# An antibody against a carrier domain of *Aspergillus fumigatus* nonribosomal peptide synthetase 5

One serine marks out this site, standing where a glycine-rich loop turns into a helix. In carrier domains it is the residue that normally bears the phosphopantetheine arm. Here the domain, from nonribosomal peptide synthetase 5, is the target of an antibody Fv.

Target sequence: DLETDTQRVLAVIWADMLGRDLNQTPISPSDRFFELGGHSLLQIKVAQAISKRWNIRPLPLKQVIRHHSLQDLSLAIDELV

Starting antibody: VH: QVQLVQSGAEVKKPGSSVKVSCKASGGSIIDQIISWVRQAPGQGLEWMGWIVAEFDDTNYAQKFQGRVIITADESSNTAYMELNSLKSEDTAVYYCAKISYLPIKSNKRQLGVVLDIWGQGTMVTVSS VL: DIVLTQTPLSLPVSLGDQASISCRSSQSLVNGNGNTELHWYLQKPGQSPKLLIYKVSNRYSGVPDRFSGSGSGTDFTLKISRVEAEDLGVYFCSQVSQSGVFTFGAGTKLELK

Folding the sequences together gives this model.
Amino acid sequence: DLETDTQRVLAVIWADMLGRDLNQTPISPSDRFFELGGHSLLQIKVAQAISKRWNIRPLPLKQVIRHHSLQDLSLAIDELV
Amino acid sequence: QVQLVQSGAEVKKPGSSVKVSCKASGGSIIDQIISWVRQAPGQGLEWMGWIVAEFDDTNYAQKFQGRVIITADESSNTAYMELNSLKSEDTAVYYCAKISYLPIKSNKRQLGVVLDIWGQGTMVTVSS
Amino acid sequence: DIVLTQTPLSLPVSLGDQASISCRSSQSLVNGNGNTELHWYLQKPGQSPKLLIYKVSNRYSGVPDRFSGSGSGTDFTLKISRVEAEDLGVYFCSQVSQSGVFTFGAGTKLELK
């Protein structure tokens, strides 16, 4: 189960990039972007979506690359807001 | 719509370097991801690397790691590919191309990552 | 790196023929959640490559419906239902790996008999 509001919003962002329906194939906090079918060029799109959603500047590309699971990236986002 | 125009043909000696330019118009280079692809005469396409211009973040094909430098310059709206220690087998047409994210009709969340806008190509000839 | 093997390397045709080009990958291109970054490009003589089909079967803007793509896993096919003169050139399949690495097949030259 998703544990925080940041995790829930990030799961939607990931689902949008992965073509995933969260009602049918939910995302867990421990899931990793690449294991769900992501790739490095989609990580750029994730960083852009995070920047837009939380008004984070500069674009958090390094954070997206460094934090592989949903929960780890969610914690990194919380530290930036 | 972004357009890409490349620098002119070059003739180089073995051991030297070449720097090919790729000027963007109709959009800003800093907003782009620019890939470089080469094609030896009568041969297929070979990916060399790409740059996320905004962050100067690069990814190089293993074959070219250590010899290729891809850069982007916002003030001139131009991306560059520099290939060092040239050999005769580096004779090729060098293309720049823009990476784009295209949604599919059946599921607009699913994106294809493609090279949809290409420069006209730059012939680089390496000969003694 | 993922190797893409195209067959045939040369495909002589008459105008109006049906044409079929194969692309086989060295490993499955189906990731988790079904993402398949398999694309087709056409390079006409003297021109830069142009995107034709992306994500296996999706026609790029302006590409006529006589072009279709299919396949999954390691085996992919591009078909042209009725070859026209403007279709002549070299066809390349392409993929993007999870690490953002592009590779291309060696190309299939579609040419007149």

The structures and effects that follow come from a computational model, and however plausible, none has been checked by experiment.

Antibody residues are labelled HC (heavy chain) or LC (light chain) and numbered sequentially along each chain; unlabelled residues belong to the target. The serine is Ser40. His39 precedes it, and its helix continues through Leu41, Ile44, Lys45 and Gln48. Asp16 to Arg20 form one flank of the site, and Pro58 to Lys62 another. Each mutant is made from, and compared with, the current lead, initially the starting antibody.

## CDR-H3, from Asp16 to the central helix

HC Arg109Lys exchanges one positive side chain for another. The arginine lies against Asp16, forms a salt bridge with it and hydrogen-bonds to the backbone of Arg20. Predicted binding is essentially unchanged, and the current lead stays. Lysine preserves the packing and the salt bridge but not the backbone bond, which therefore seems to matter little.

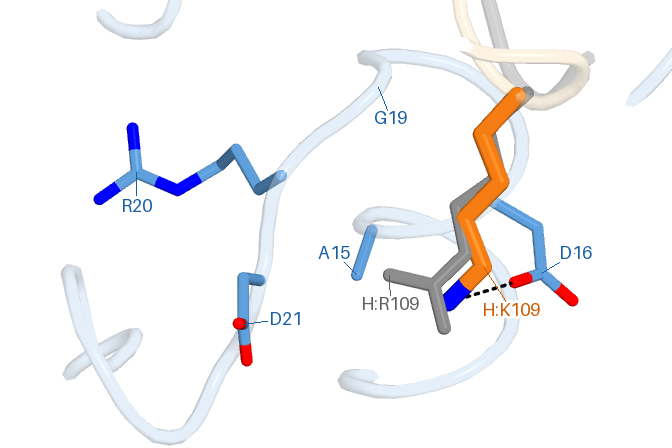
HC Arg109Lys beside Asp16 and Arg20, with the old side chain gray, the new one orange and target residues blue. Here and below, any dashes link polar atoms that lie close in one sampled model; the text follows the consensus of the predictions, so the two can differ.

HC Tyr101Arg/Val113Pro alters two residues that meet Leu41. The tyrosine packs against Leu41 and Lys45 and hydrogen-bonds to the Leu41 backbone, while the valine rests on His39 and Leu41. Predicted affinity falls steeply. The model cannot place this mutant reliably, so its contacts are unknown. Arginine would bring a positive charge near Lys45 and proline could distort the loop; either might be responsible.

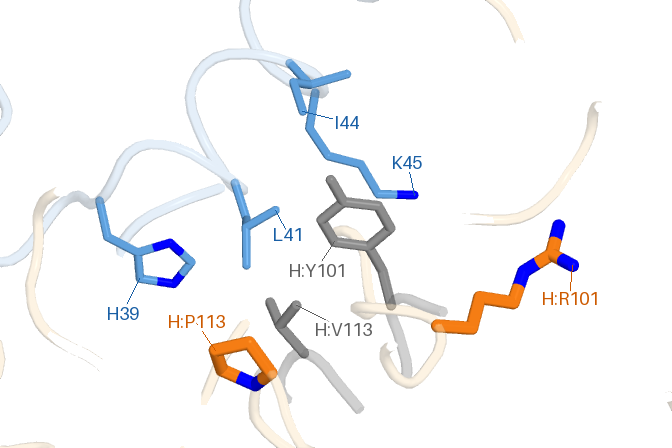
HC Tyr101Arg/Val113Pro with His39, Leu41, Ile44 and Lys45.

HC Tyr101Leu changes that tyrosine alone, putting a branched aliphatic group where the ring meets Leu41 and Lys45. It is predicted to impair binding severely, again without a dependable pose. Greasiness is evidently not enough here. Leucine and arginine both lack the aromatic ring and its hydroxyl, and the helix probably favors that combination of broad packing and hydrogen bonding.

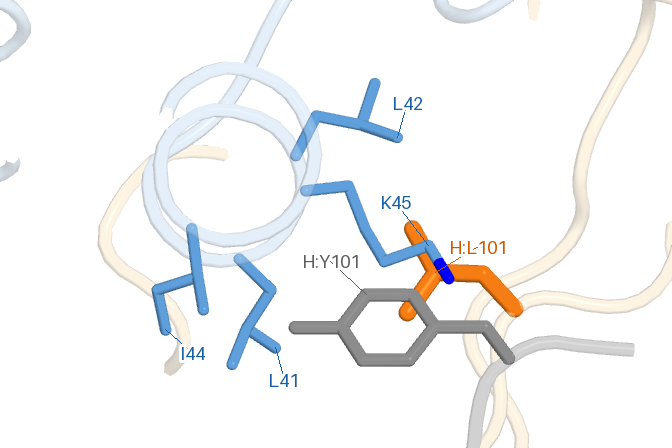
HC Tyr101Leu with Leu41, Leu42, Ile44 and Lys45.

## The light chain around His39 and Ser40

HC Phe55Glu/LC Gly100Ile involves both chains. The phenylalanine, in CDR-H2, leans on Leu59, and the glycine, in CDR-L3, hydrogen-bonds to Ser40 through its backbone. Predicted binding is greatly reduced, and the model settles on no convincing arrangement. A carboxylate is a poor partner for leucine, and isoleucine may not fit a turn built around glycine, but the two effects cannot be separated.

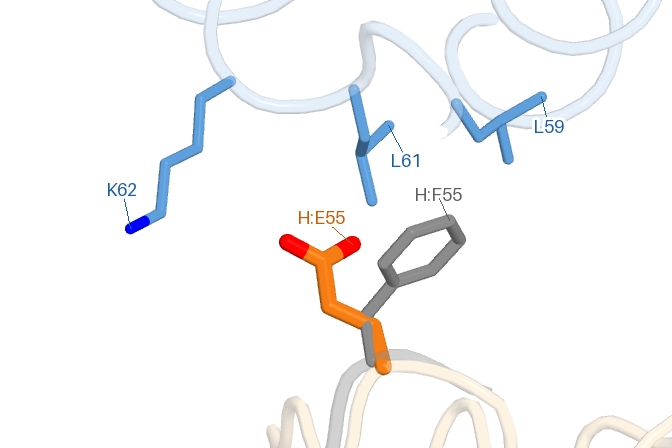
HC Phe55Glu near Leu59, Leu61 and Lys62, with the mutant laid onto the earlier design's pose.

In LC Val96Lys/Ser97Ala, both original residues are at the margin of contact, the valine grazing Leu41 and the serine His39. Predicted affinity falls, and the pose becomes uncertain. Burying a lysine next to Leu41 would be costly, although the loss of the serine hydroxyl may also contribute.

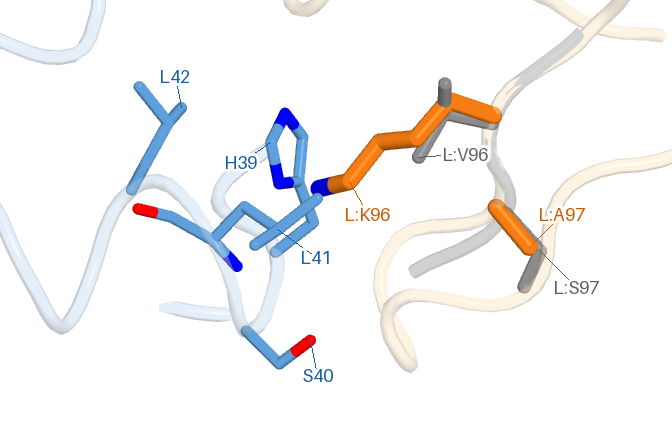
LC Val96Lys/Ser97Ala near His39, Ser40 and Leu41, with the mutant laid onto the earlier design's pose.

LC Val96Phe/Gln98Tyr introduces two aromatic rings. Whereas the valine only brushes Leu41, the glutamine is deeply engaged: it packs on Phe34 and His39, hydrogen-bonds to the backbones of Phe34 and Gly38, and pairs its own backbone with that of Ser40. The predicted loss of binding is large. No trustworthy pose emerges, but the rings may crowd this close-fitting region, and tyrosine is unlikely to reproduce the bonds of the glutamine amide.

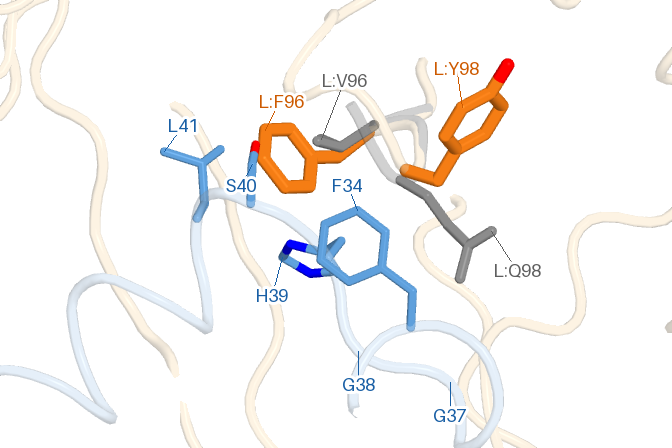
LC Val96Phe/Gln98Tyr near Phe34, Gly38, His39 and Leu41, with the mutant laid onto the earlier design's pose.

LC Glu37Gln/Ser97Ala changes two neighbors of His39. The glutamate, in CDR-L1, packs on the histidine and hydrogen-bonds to it; the serine merely skims it. Predicted binding is reduced. Both new residues make only glancing contact with His39, and LC Asn33 no longer packs on Arg20. The histidine plausibly prefers a carboxylate to a neutral amide, though the alanine could share the blame.

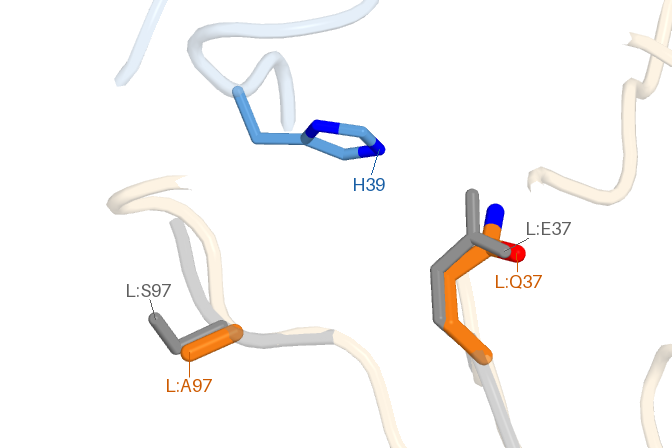
LC Glu37Gln/Ser97Ala beside His39.

## The hydrophobic face: Leu41, Ile44 and Leu61

HC Asp57Leu/LC Val96Leu places leucine at two lightly engaged positions, where the aspartate just reaches Leu61 and the valine just reaches Leu41. Predicted affinity rises sharply, and this mutant becomes the current lead. LC Leu96 packs against both His39 and Leu41, while HC Leu57 lightly touches Ile44 and Leu61; HC Ile33 loses its packing on Ile44. The longer LC side chain probably fills a gap, and the HC mutation removes a charge from nonpolar surroundings. Neither is tested alone, so the credit belongs to the pair.

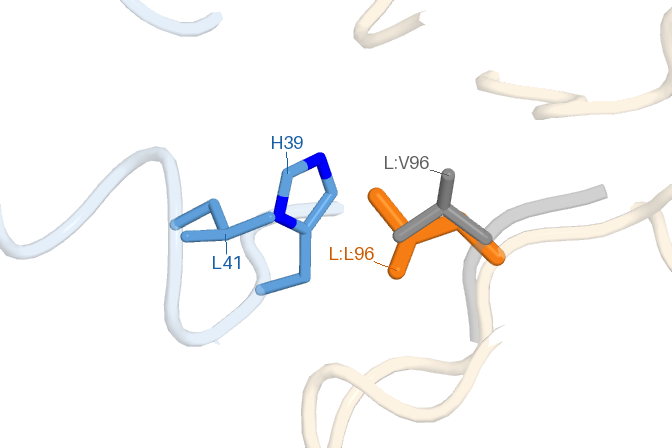
LC Val96Leu with His39 and Leu41.

HC Val52Ser substitutes a small polar residue for a valine that packs on Ile44. Predicted binding is improved, and the mutation joins the two leucines in the current lead. The serine itself hardly meets Ile44, but its neighbors shift. HC Ile33 regains Ile44, HC Glu54 hydrogen-bonds to Gln48 and packs on Pro58, and HC Phe55 leaves Leu59, while farther away HC Gln110 loses contact with Gly19. The smaller side chain may let CDR-H2 settle more favorably against the target.

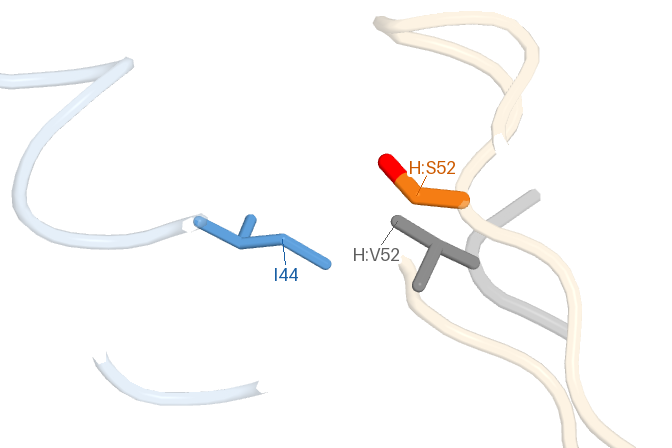
HC Val52Ser beside Ile44.

LC Phe102Leu shrinks a ring that rests on Leu41. The mutation is about neutral for predicted binding and is not adopted. The leucine makes no consistent contact with the target, which suggests that the other residues around Leu41 cover it adequately.

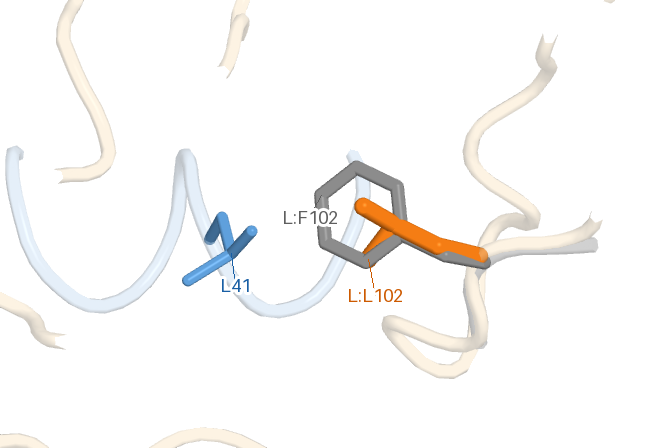
LC Phe102Leu beside Leu41.

## The Asp16 flank

HC Arg109Gly removes the side chain altogether. In the current lead, this arginine forms a salt bridge with Asp16, packs on Gly19 and hydrogen-bonds to the backbones of Ala15 and Arg20. Predicted affinity hardly moves, and the arginine is retained. Glycine only skims Asp16 to Gly19. Elsewhere, HC Gln110 gains packing on Gly19 and HC Leu57 on Ile44 and Leu61, while HC Glu54 and HC Phe55 lose Pro58 and HC Asp56 loses its backbone bond to Lys62. These shifts may offset one another, but together with the lysine mutant the result suggests that polar contacts on this flank add little, perhaps because water competes for them.

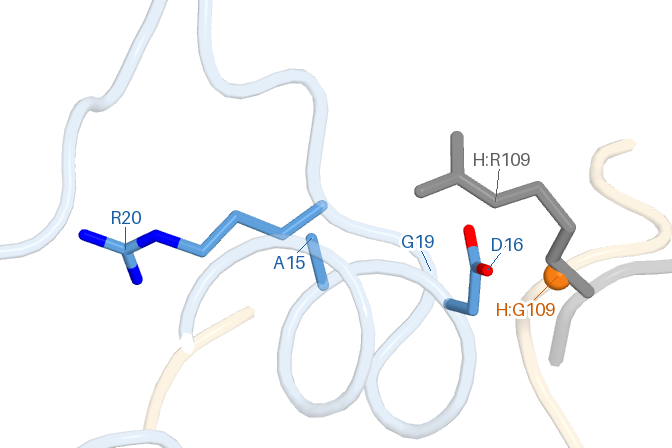
HC Arg109Gly with Ala15, Asp16, Gly19 and Arg20.

## CDR-L3 and the glycine-rich loop

LC Ser97Val puts a branched, nonpolar residue in place of the serine that skims His39. The mutation is predicted to impair binding. Valine touches His39 just as lightly, but the adjacent LC Gln98 loses its packing on His39 and its bond to the Gly38 backbone. The serine may help to shape the loop, a role consistent with the predicted losses in both mutants carrying LC Ser97Ala.

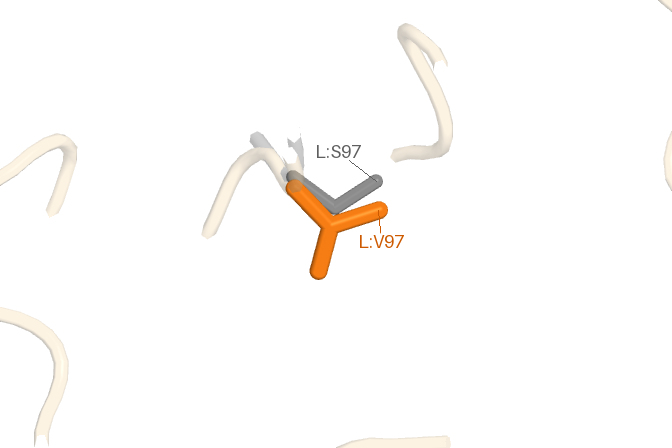
LC Ser97Val, with no target residue close enough to be drawn.

LC Gln98Gly strips away the side chain that lies on Phe34 and His39 and bonds to the Phe34 and Gly38 backbones. Predicted affinity falls. Of this residue's contacts, only the main-chain bond to Ser40 survives, and new packing of LC Asn31 on Gly37 does not make up the difference. A glycine-rich loop leaves its backbone accessible, and the glutamine amide appears well suited to engage it.

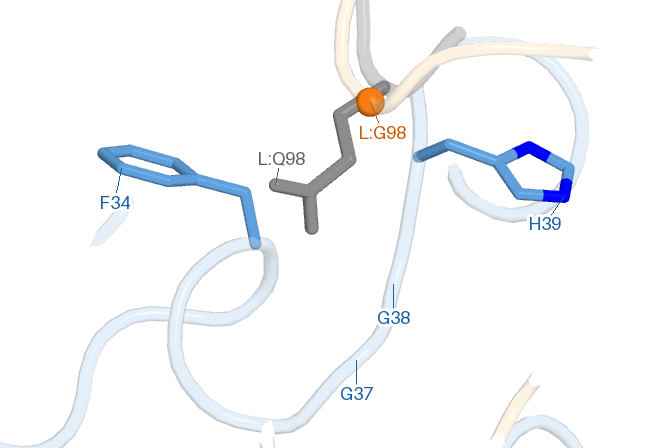
LC Gln98Gly with Phe34, Gly37, Gly38 and His39.

## Either side of the central helix

HC Glu54Val/LC Leu96Tyr replaces the glutamate that bonds to Gln48 and packs on Pro58, along with the leucine that lies against His39 and Leu41. Predicted binding is sharply reduced. Valine keeps only Pro58. Tyrosine retains the leucine's partners and adds a hydrogen bond to Ser40, but LC Gln98 loses its His39 packing and its main-chain bond to Ser40. HC Arg109 also loses its bond to Ala15, while LC Asn31 gains Gly37. The ring may be pushing CDR-L3 out of register, although this mutant alone cannot clear the valine.

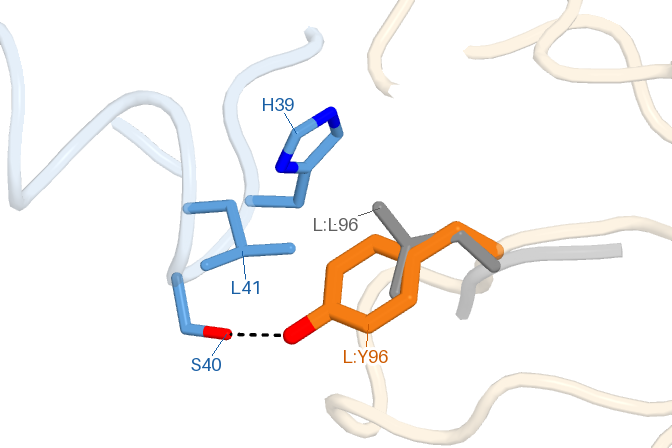
LC Leu96Tyr with His39, Ser40 and Leu41.

HC Glu54Val/Leu57Ile pairs the same glutamate replacement with a change to the leucine that, in the current lead, packs on Lys62. Predicted binding is about the same, so neither mutation is carried forward. Valine again keeps Pro58 without the Gln48 bond, and isoleucine reaches Ile44 as well as Lys62. HC Ser52 gains packing on Ile44 as HC Trp50 loses it. Unless the isoleucine is compensating, the Gln48 bond is dispensable, which points to the tyrosine as the main liability in the previous mutant.

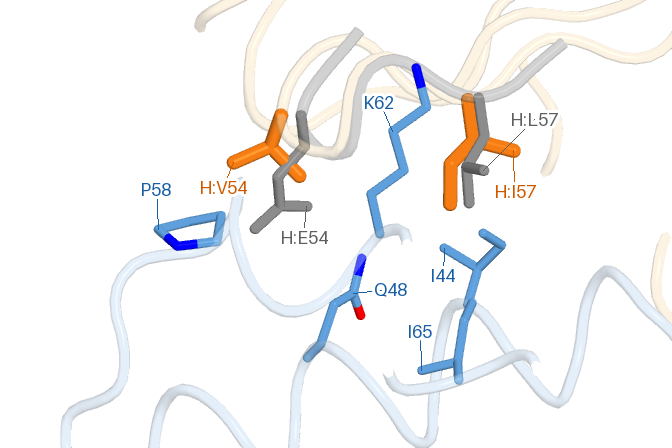
HC Glu54Val/Leu57Ile with Ile44, Gln48, Pro58 and Lys62.

HC Ile33Val shortens a CDR-H1 side chain that spans Leu41 and Ile44. Predicted affinity holds roughly level, and the current lead stands. Valine keeps Ile44 and gives up Leu41, another apparently expendable contact with that well-covered residue.

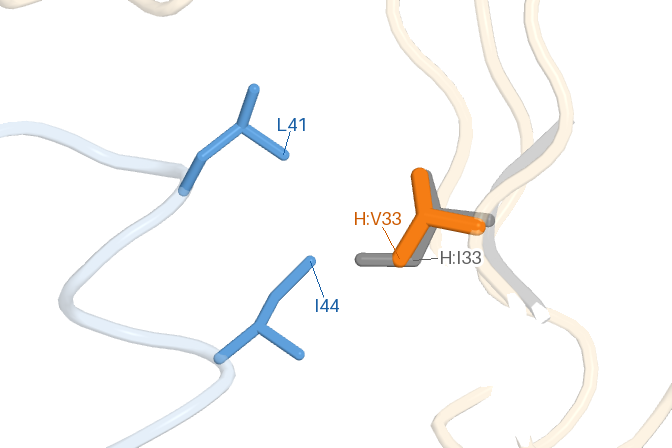
HC Ile33Val with Leu41 and Ile44.

## The interface as a whole

The best design carries HC Val52Ser, HC Asp57Leu and LC Val96Leu. Its interface is modelled with confidence, and its predicted binding is greatly improved over that of the starting antibody.

Final antibody: VH: QVQLVQSGAEVKKPGSSVKVSCKASGGSIIDQIISWVRQAPGQGLEWMGWISAEFDLTNYAQKFQGRVIITADESSNTAYMELNSLKSEDTAVYYCAKISYLPIKSNKRQLGVVLDIWGQGTMVTVSS VL: DIVLTQTPLSLPVSLGDQASISCRSSQSLVNGNGNTELHWYLQKPGQSPKLLIYKVSNRYSGVPDRFSGSGSGTDFTLKISRVEAEDLGVYFCSQLSQSGVFTFGAGTKLELK

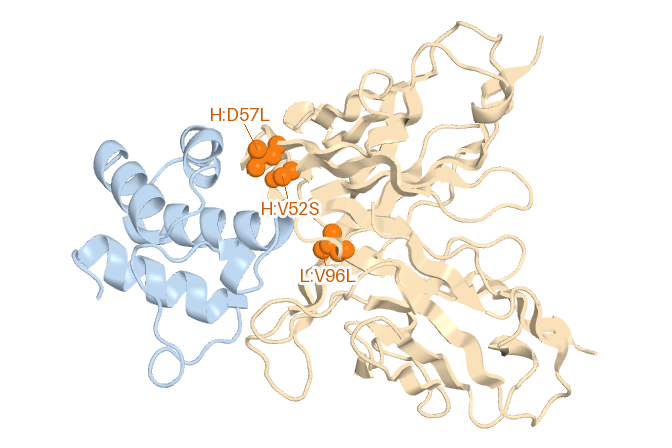
The final complex, with the target pale blue, the antibody pale orange and the side chains that differ from the start as orange spheres.

The predictions favor a nonpolar enclosure around Leu41 and Ile44. Tyrosine at HC 101 has the clearest support, with HC Trp50, HC Ile99 and HC Val113 also packing on this helix in the model. Leucine at LC 96 is favored in combination with leucine at HC 57, where isoleucine also appears acceptable. A small serine at HC 52 suits the arrangement in which HC Phe55 lies among Ile44, Ala47, Gln48, Pro58 and Leu61.

Around His39 and Ser40, the preference is for precisely placed polar groups: glutamine at LC 98, serine at LC 97 and probably glutamate at LC 37. HC 109, HC 33, LC 102 and apparently HC 54 allow more freedom.

The changes to avoid are removing the HC 101 tyrosine, replacing the LC 98 glutamine and branching the side chain at LC 97. On the evidence of double mutants only, the predictions also disfavor lysine or an aromatic ring at LC 96, and an acid at HC 55 combined with bulk at LC 100.